The target is the crossover junction endodeoxyribonuclease RuvC from Acinetobacter baumannii.

Target sequence: MPLIIGIDPGSRLTGYGIIEKDGSKLRFVDAGTIRTETQEMPERLKRIFAGVERIVKFHGPTEAAVEQVFMAQNPDSALKLGQARGAAIAALVNLDLQVAEYTARQIKQSVVGYGAADKEQVQMMVMRLLNLTIKPQADAADALAAAICHAHASGSMSKLTVLNALGGMARGRSRSSSRRR

Starting minibinder: PSEHELDQRKEARELMADADIGFDFGLEQVPPKKAALNTIFYLQLYAPYFSPKMQKLTDEAFAAVKASDDPEEIKQIFKDFMTALKAQFAKDIQ

Folding the sequences together gives this model.
């Protein structure tokens, strides 16, 4: 059964979430954050890289999902986020994980059924899809959402499986990204 | 104490609070052994915010949980560990 790690990159907090794909079912394994809030950027990158490596070695995921960043409103913020994301991806690739990238819109569409879903809707659906009774930390929840998105896009799960999980809440034809990466 | 030292103390407090919450969260989702190992591993990620004595307590707790197959023993090991960790933190900041 493949374990999937989701990563929500951040220059101060990087979220991670790990799920197990068991046929059409998803099971929660772990979630948390890599904290770098008090370090200079080079040390932050080192801690992200080392943290991701340690998490992968501890849990043994073989597949990874990382949120793709779009150009932010603030160029300095975009650069720092890109550096953090690069450190996380480098760690994953260094350990030979398959890394898939998803936009925020793709993640929201996959988890909630709406590309424009808000954070509370995403968090609620993460809890529902993973059968959680306590809300995870926000960055960890976003990382779990990325992992769920990957699980839906890979293997036997499909857009129809996502629509079935939503219980028919989407009344029209769903809008979806191409099945090509 | 310096601003840096005050920040480290704040981070250590938050990590310990997160660990208590994280263990309770984990018990809802996974067997007690996995919940305890996940939570102690989380604290090990942040060893630089802990004193060497706190780091030693954390590593010993991981080993003790790993060596046990009794869920009730594991819960007690984790409880005793967190008590000891907080006590050591209080000593470290005196």
């Amino acid at each position: 059964m493949p374990l999937i790690i989701g990563i929500d990159p951040g220059s101060r907090l990087t979220g991670y979430g790990i799920i197990e794909k068991d046929g059409s079912k998803l099971r929660f394994v772990d979630a948390g954050t890599i904290r770098t809030e008090t370090q200079e950027m080079p040390e932050r990158l080192k801690r992200i890289f080392a943290g991701v490596e340690r998490i992968v070695k501890f849990h043994g995921p073989t597949e990874a999902a990382v949120e793709q960043v779009f150009m932010a409103q603030n160029p300095d913020s975009a650069l720092k986020l890109g550096q953090a994301r690069g450190a996380a991806i480098a760690a994953l690739v260094n350990l030979d994980l398959q890394v898939a990238e998803y936009t925020a819109r793709q993640i929201k569409q996959s988890v909630v059924g709406y590309g424009a879903a808000d954070k509370e809707q995403v968090q609620m659906m993460v809890m529902r899809l993973l059968n959680l009774t306590i809300k995870p930390q926000a960055d960890a929840a976003d990382a779990l959402a990325a992992a769920i998105c990957h699980a839906h896009a890979s293997g036997s799960m499909s857009k129809l499986t996502v629509l079935n999980a939503l219980g028919g809440m989407a009344r029209g034809r769903s809008r979806s990204s191409s099945r090509r990466r | 104490p310096s601003e840096h030292e005050l920040d480290q103390r704040k981070e250590a407090r938050e990590l310990m609070a997160d660990a208590d919450i994280g263990f309770d969260f984990g018990l809802e989702q996974v067997p007690p052994k996995k919940a305890a190992l996940n939570t102690i591993f989380y604290l090990q990620l942040y060893a630089p915010y802990f004193s060497p004595k706190m780091q030693k307590l954390t590593d010993e707790a991981f080993a003790a949980v790993k060596a046990s197959d009794d869920p009730e023993e594991i819960k007690q090991i984790f409880k005793d560990f967190m008590t000891a960790l907080k006590a050591q933190f209080a000593k470290d900041i005196q």

Every structure described here, and every gain, loss or unchanged result, is computed rather than measured.

What does K34L+Y42D do in binder helix 2, where K34 has no stable partner and Y42 grazes target Y16, G32, T33 and R35?

Prediction: The modelled interface deteriorates sharply, and the starting design stays. The mutant cannot be placed reliably on the target, and neither mutation can be blamed alone.

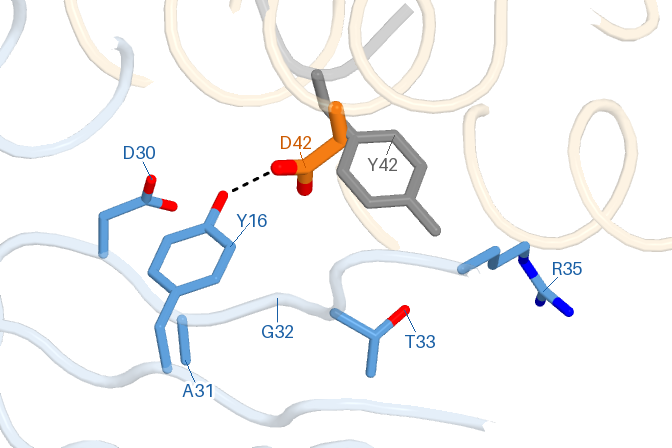
Y42D near target Y16, G32 and T33, with the old side chain gray, the new one orange and target residues blue. In every panel, a dashed line is a polar contact in that particular model; a bond that most other predictions lack is treated as absent in the text.

What about D24A+F25I+E28Q+Y42E? Besides replacing Y42, it alters helix 1, where D24 makes no lasting contact, F25 rests on target F28, L132 and I134, and E28 hydrogen-bonds to target T133.

Prediction: The modelled interface improves greatly, making this the best design so far. A24 brushes target I134, I25 fits against target F28, I134 and P136, and Q28 keeps the hydrogen bond. E42 lies on target G32 and bonds to T33, including its backbone. Anchoring that strand may help, though no mutation is isolated.

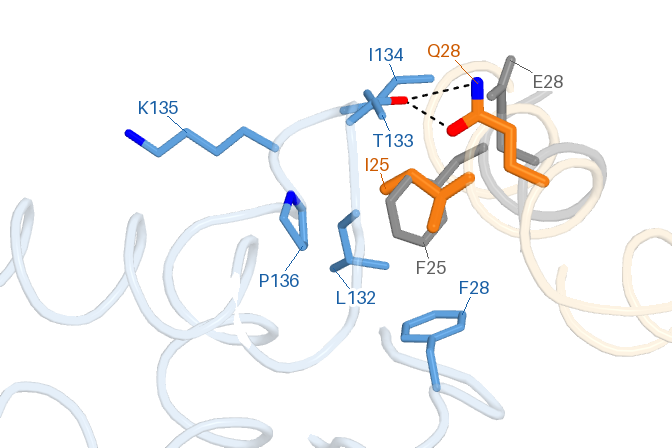
F25I and E28Q beside target F28, T133, I134 and P136.

How does Q8N+E42S fare, shortening helix 1's Q8, which leans on target T38, and the glutamate bonded to target T33?

Prediction: It is expected to hurt. N8 only skims target E37, and S42 target Y16, so both may be too short to reach the former partners.

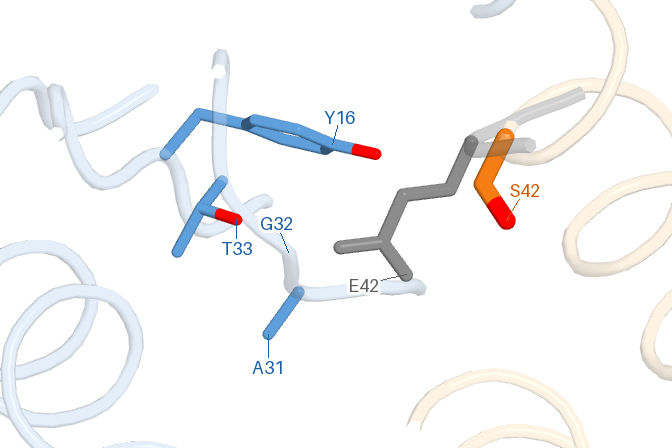
E42S near target Y16, G32 and T33.

In helix 2, N38 hydrogen-bonds to the backbone of target V29 and rests against D30. What follows from N38H?

Prediction: Binding is predicted to be severely impaired, with no dependable bound arrangement. The ring probably cannot reproduce the small amide's fit against the backbone.

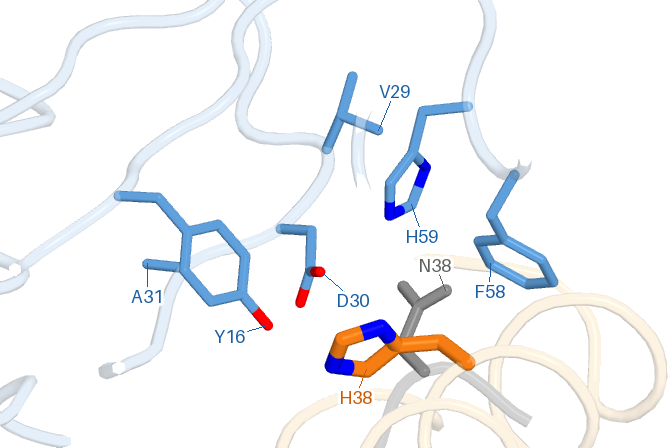
N38H among target V29, D30, F58 and H59.

What if E42F puts an aromatic ring where glutamate meets target G32 and T33?

Prediction: The modelled interface deteriorates. F42 still covers target G32 but loses the bonds to T33, suggesting that packing alone is insufficient here.

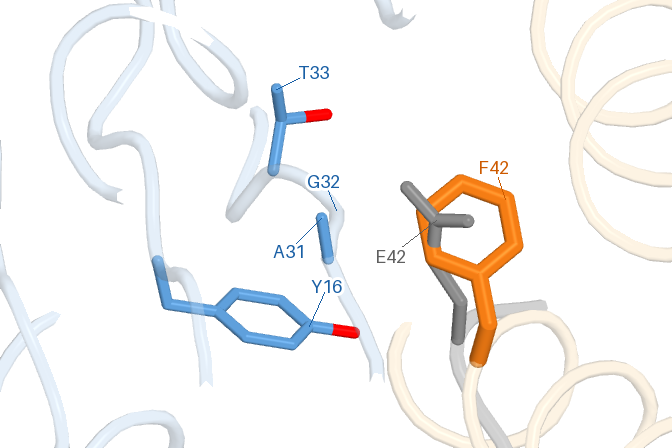
E42F beside target Y16, G32 and T33.

Binder I25 nestles against target F28, I134 and P136. What is the effect of I25Y?

Prediction: This is expected to hurt badly, and no convincing complex forms. Since the starting design docks with phenylalanine here, tyrosine's added hydroxyl may be what suits this nonpolar patch so poorly.

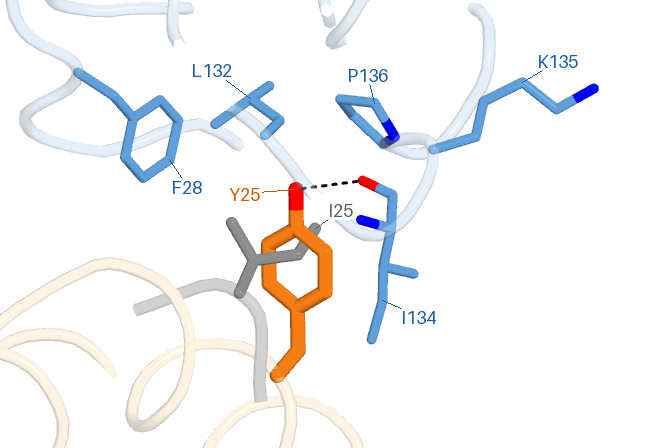
I25Y facing target F28, I134 and P136.

How does helix 1 respond to D7E+E11V+E14D+D20E? D7 grazes target T38, E11 touches target R35 and bonds to the E37 backbone, E14 forms a salt bridge with target R35, and D20 has no regular partner.

Prediction: The modelled interface deteriorates greatly. E7 gains a salt bridge to target R12, D14 retains the one to R35, and E20 stays unengaged. V11 keeps its packing but loses the backbone bond, while binder E42 shifts from target T33 to Y16. These losses may outweigh the gain.

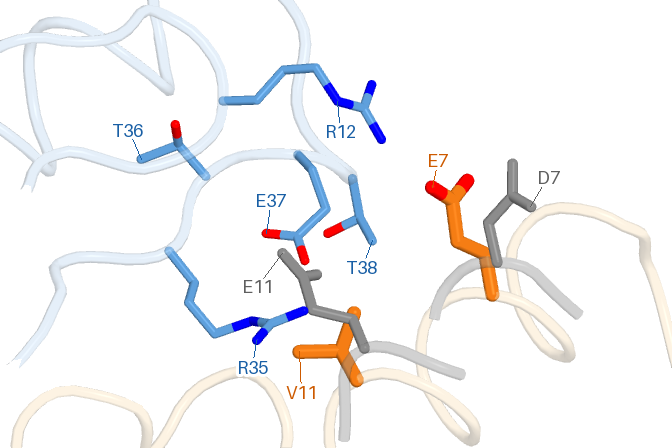
E11V and D7E near target R12, R35, E37 and T38.

And D7E+E11V+Q28E+Q29E? It repeats the first two mutations and replaces helix 1's Q28, bonded to target T133, and Q29, which contacts target F28, L132 and the N131 backbone.

Prediction: It is predicted to impair binding heavily. E28 holds on to target T133, but E29 loses the backbone bond and E7, though paired with target R12, approaches the acidic E37. Both mutants containing D7E fare poorly, so repulsion may contribute.

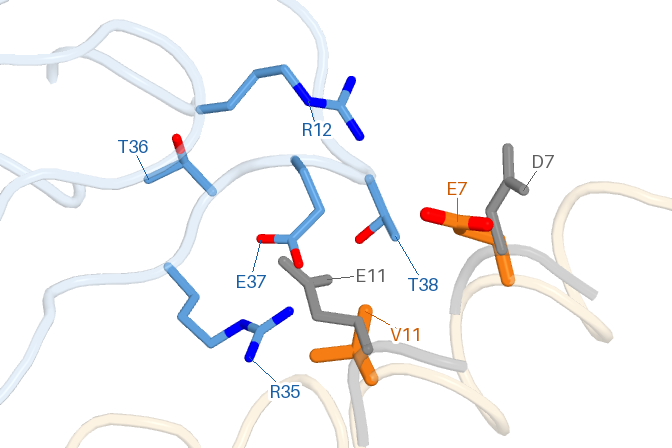
D7E and E11V with target R12, R35 and E37.

What happens with N38I, a nonpolar replacement for the amide bonded to the backbone of target V29?

Prediction: Like histidine, isoleucine is expected to hurt severely and leaves the binder's position uncertain. Together they suggest that the site needs both asparagine's shape and its hydrogen bond.

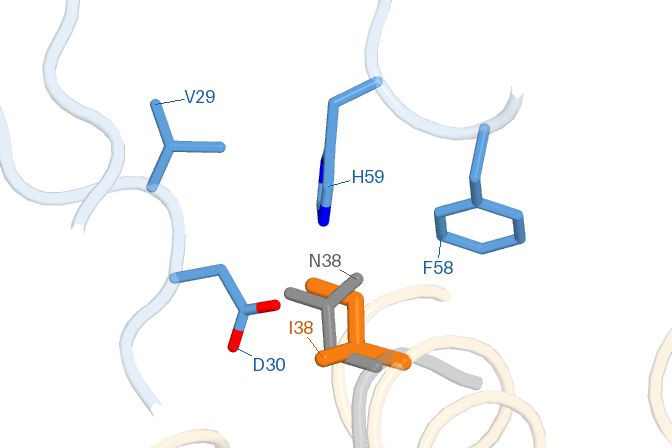
N38I near target V29, D30, F58 and H59.

What comes of E11V+Q29A+K34T+P48V? E11 and Q29 bond to the target backbone, while in helix 2, K34 skims target V29 and H59, and P48 skims target R47.

Prediction: The modelled interface deteriorates steeply. Both backbone bonds disappear, A29 retains only target F28, T34 has no steady partner, and V48 meets target R47. Lost packing at position 29 or altered helix geometry without proline could be responsible.

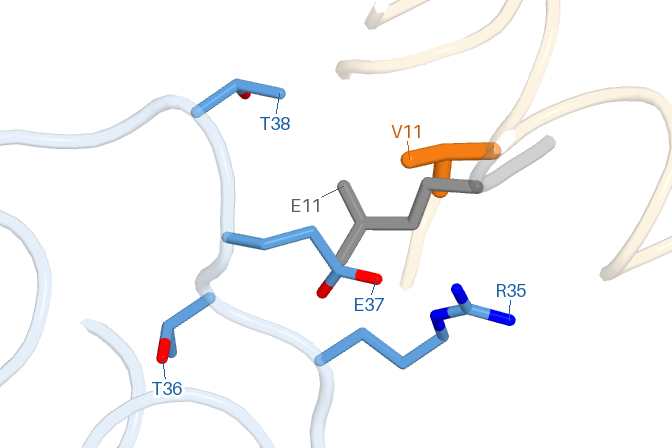
E11V beside target R35, E37 and T38.

Helix 2's Y49 lies against target Q39 and R47. How does Y49Q compare?

Prediction: It is predicted to improve binding and joins the best design so far. Q49 stays against target R47 and adds hydrogen bonds to T38 and Q39, probably because its flexible amide suits this polar loop.

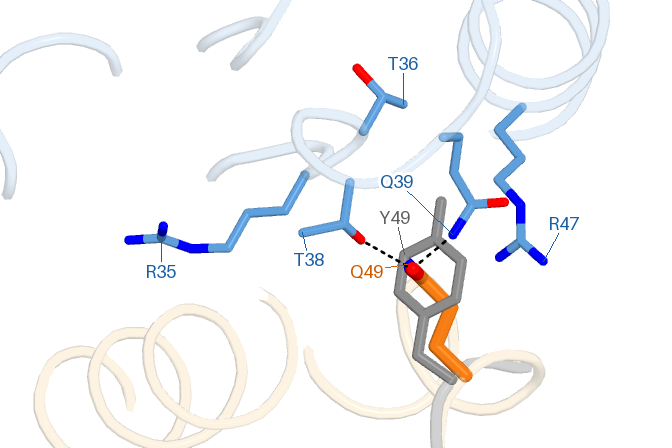
Y49Q with target T38, Q39 and R47.

What does L15K+N38H+Q44Y+L45M do? Helix 1's L15 touches target R35. In helix 2, N38 bonds to target V29, Q44's backbone bonds to target R54, and L45 sits against target Y16, R54 and I55.

Prediction: It is expected to hurt greatly, and no trustworthy placement emerges. N38H does the same alone and may suffice as an explanation, so the other mutations cannot be judged.

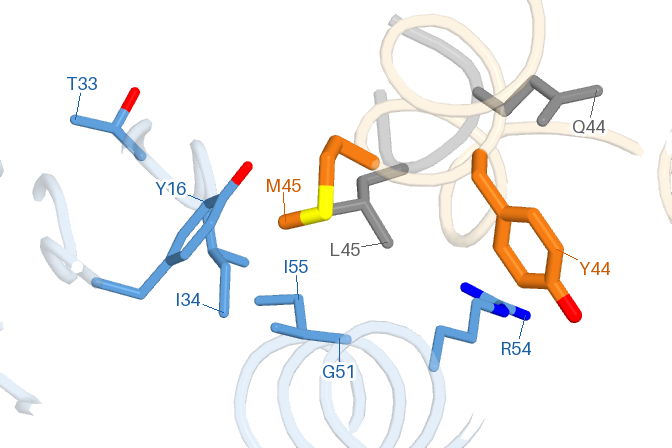
L45M and Q44Y near target Y16, R54 and I55.

What about E11V+Q29R, given that E11 now bonds to target E37 and T38, and Q29 contacts target F28, N131 and L132?

Prediction: The modelled interface scarcely changes in quality, and the pair is not kept. V11 preserves packing without the hydrogen bonds, while R29 bonds to the backbones of target L130 and N131. Valine may be tolerable, or arginine may offset its cost.

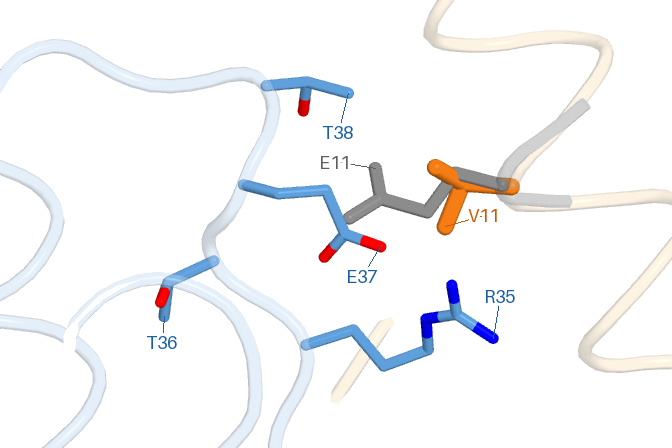
E11V alongside target R35, E37 and T38.

How does Q49S fare, shortening the side chain that bonds to target T38 and Q39?

Prediction: The modelled interface deteriorates. S49 bonds to target R47 instead, and seems too short to reach the loop.

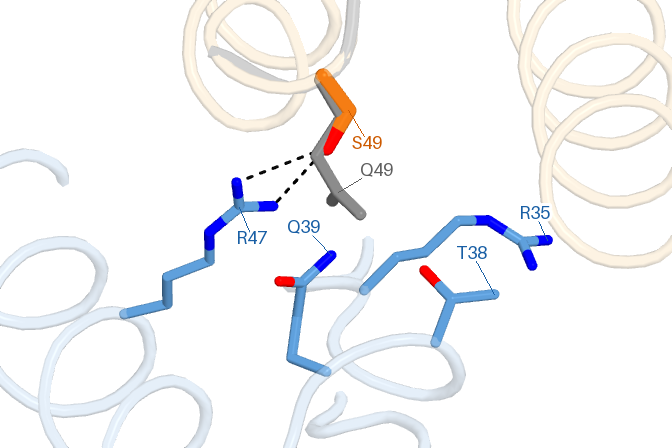
Q49S near target T38, Q39 and R47.

What results from Y46N+Q49Y in helix 2, where Y46 rests on target R35 and Q49 engages target T38, Q39 and R47?

Prediction: The pair is expected to help slightly and is kept. N46 hydrogen-bonds to target R47 and the backbones of T33 and R35, while Y49 bonds to target Q39 and the backbone from R35 to E37. The smaller residue at 46 may give tyrosine room that it lacked before.

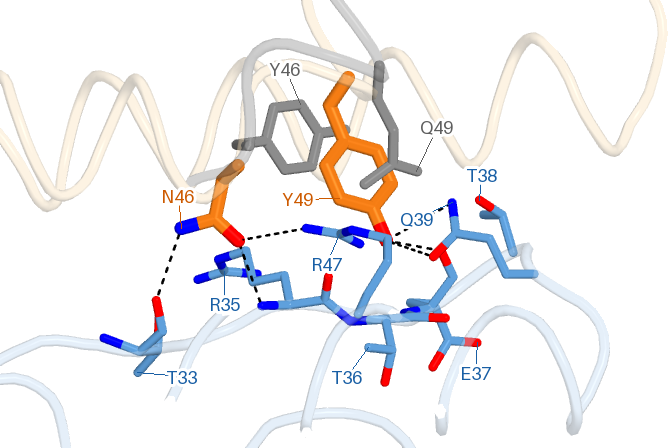
Q49Y and Y46N among target T33, R35, E37, Q39 and R47.

Which design ranks highest overall?

It carries D24A+F25I+E28Q+Y42E+Y46N and is predicted to bind far better than the start: PSEHELDQRKEARELMADADIGFAIGLQQVPPKKAALNTIFELQLNAPYFSPKMQKLTDEAFAAVKASDDPEEIKQIFKDFMTALKAQFAKDIQ

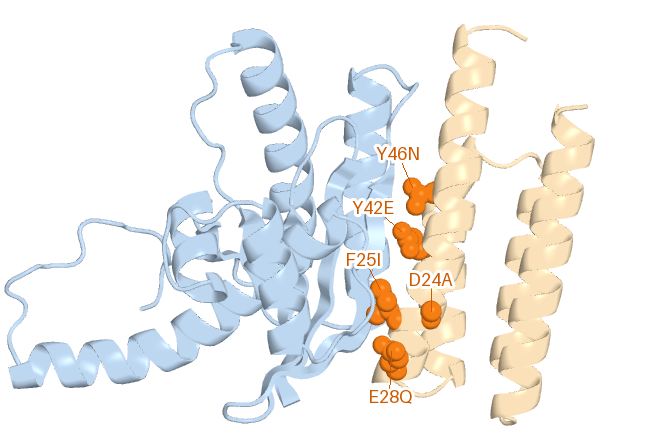
The whole final complex, with the target pale blue, the binder pale orange and side chains that differ from the start as orange spheres.

What does this target want from a binder?

The predictions favor hydrogen bonds from helix 2 to the target's exposed backbone: asparagine at 38, glutamate at 42, and asparagine at 46 together with tyrosine at 49. When 46 is tyrosine, glutamine is preferred at 49.

On helix 1, they favor compact, nonpolar I25 against target F28, I134 and P136, with glutamines at 28 and 29 bonding to the adjacent target loop. The top design also surrounds target R35 with acidic E11, E14 and D18, and covers the target helix bearing R54, I55 and F58 with hydrophobic F41, L45 and F62, although none of these is varied alone.

The predictions argue against histidine or isoleucine at binder position 38, tyrosine at 25, phenylalanine at 42 and serine at 49. Combinations that give up backbone hydrogen bonds mostly fare poorly too, even when they add a salt bridge.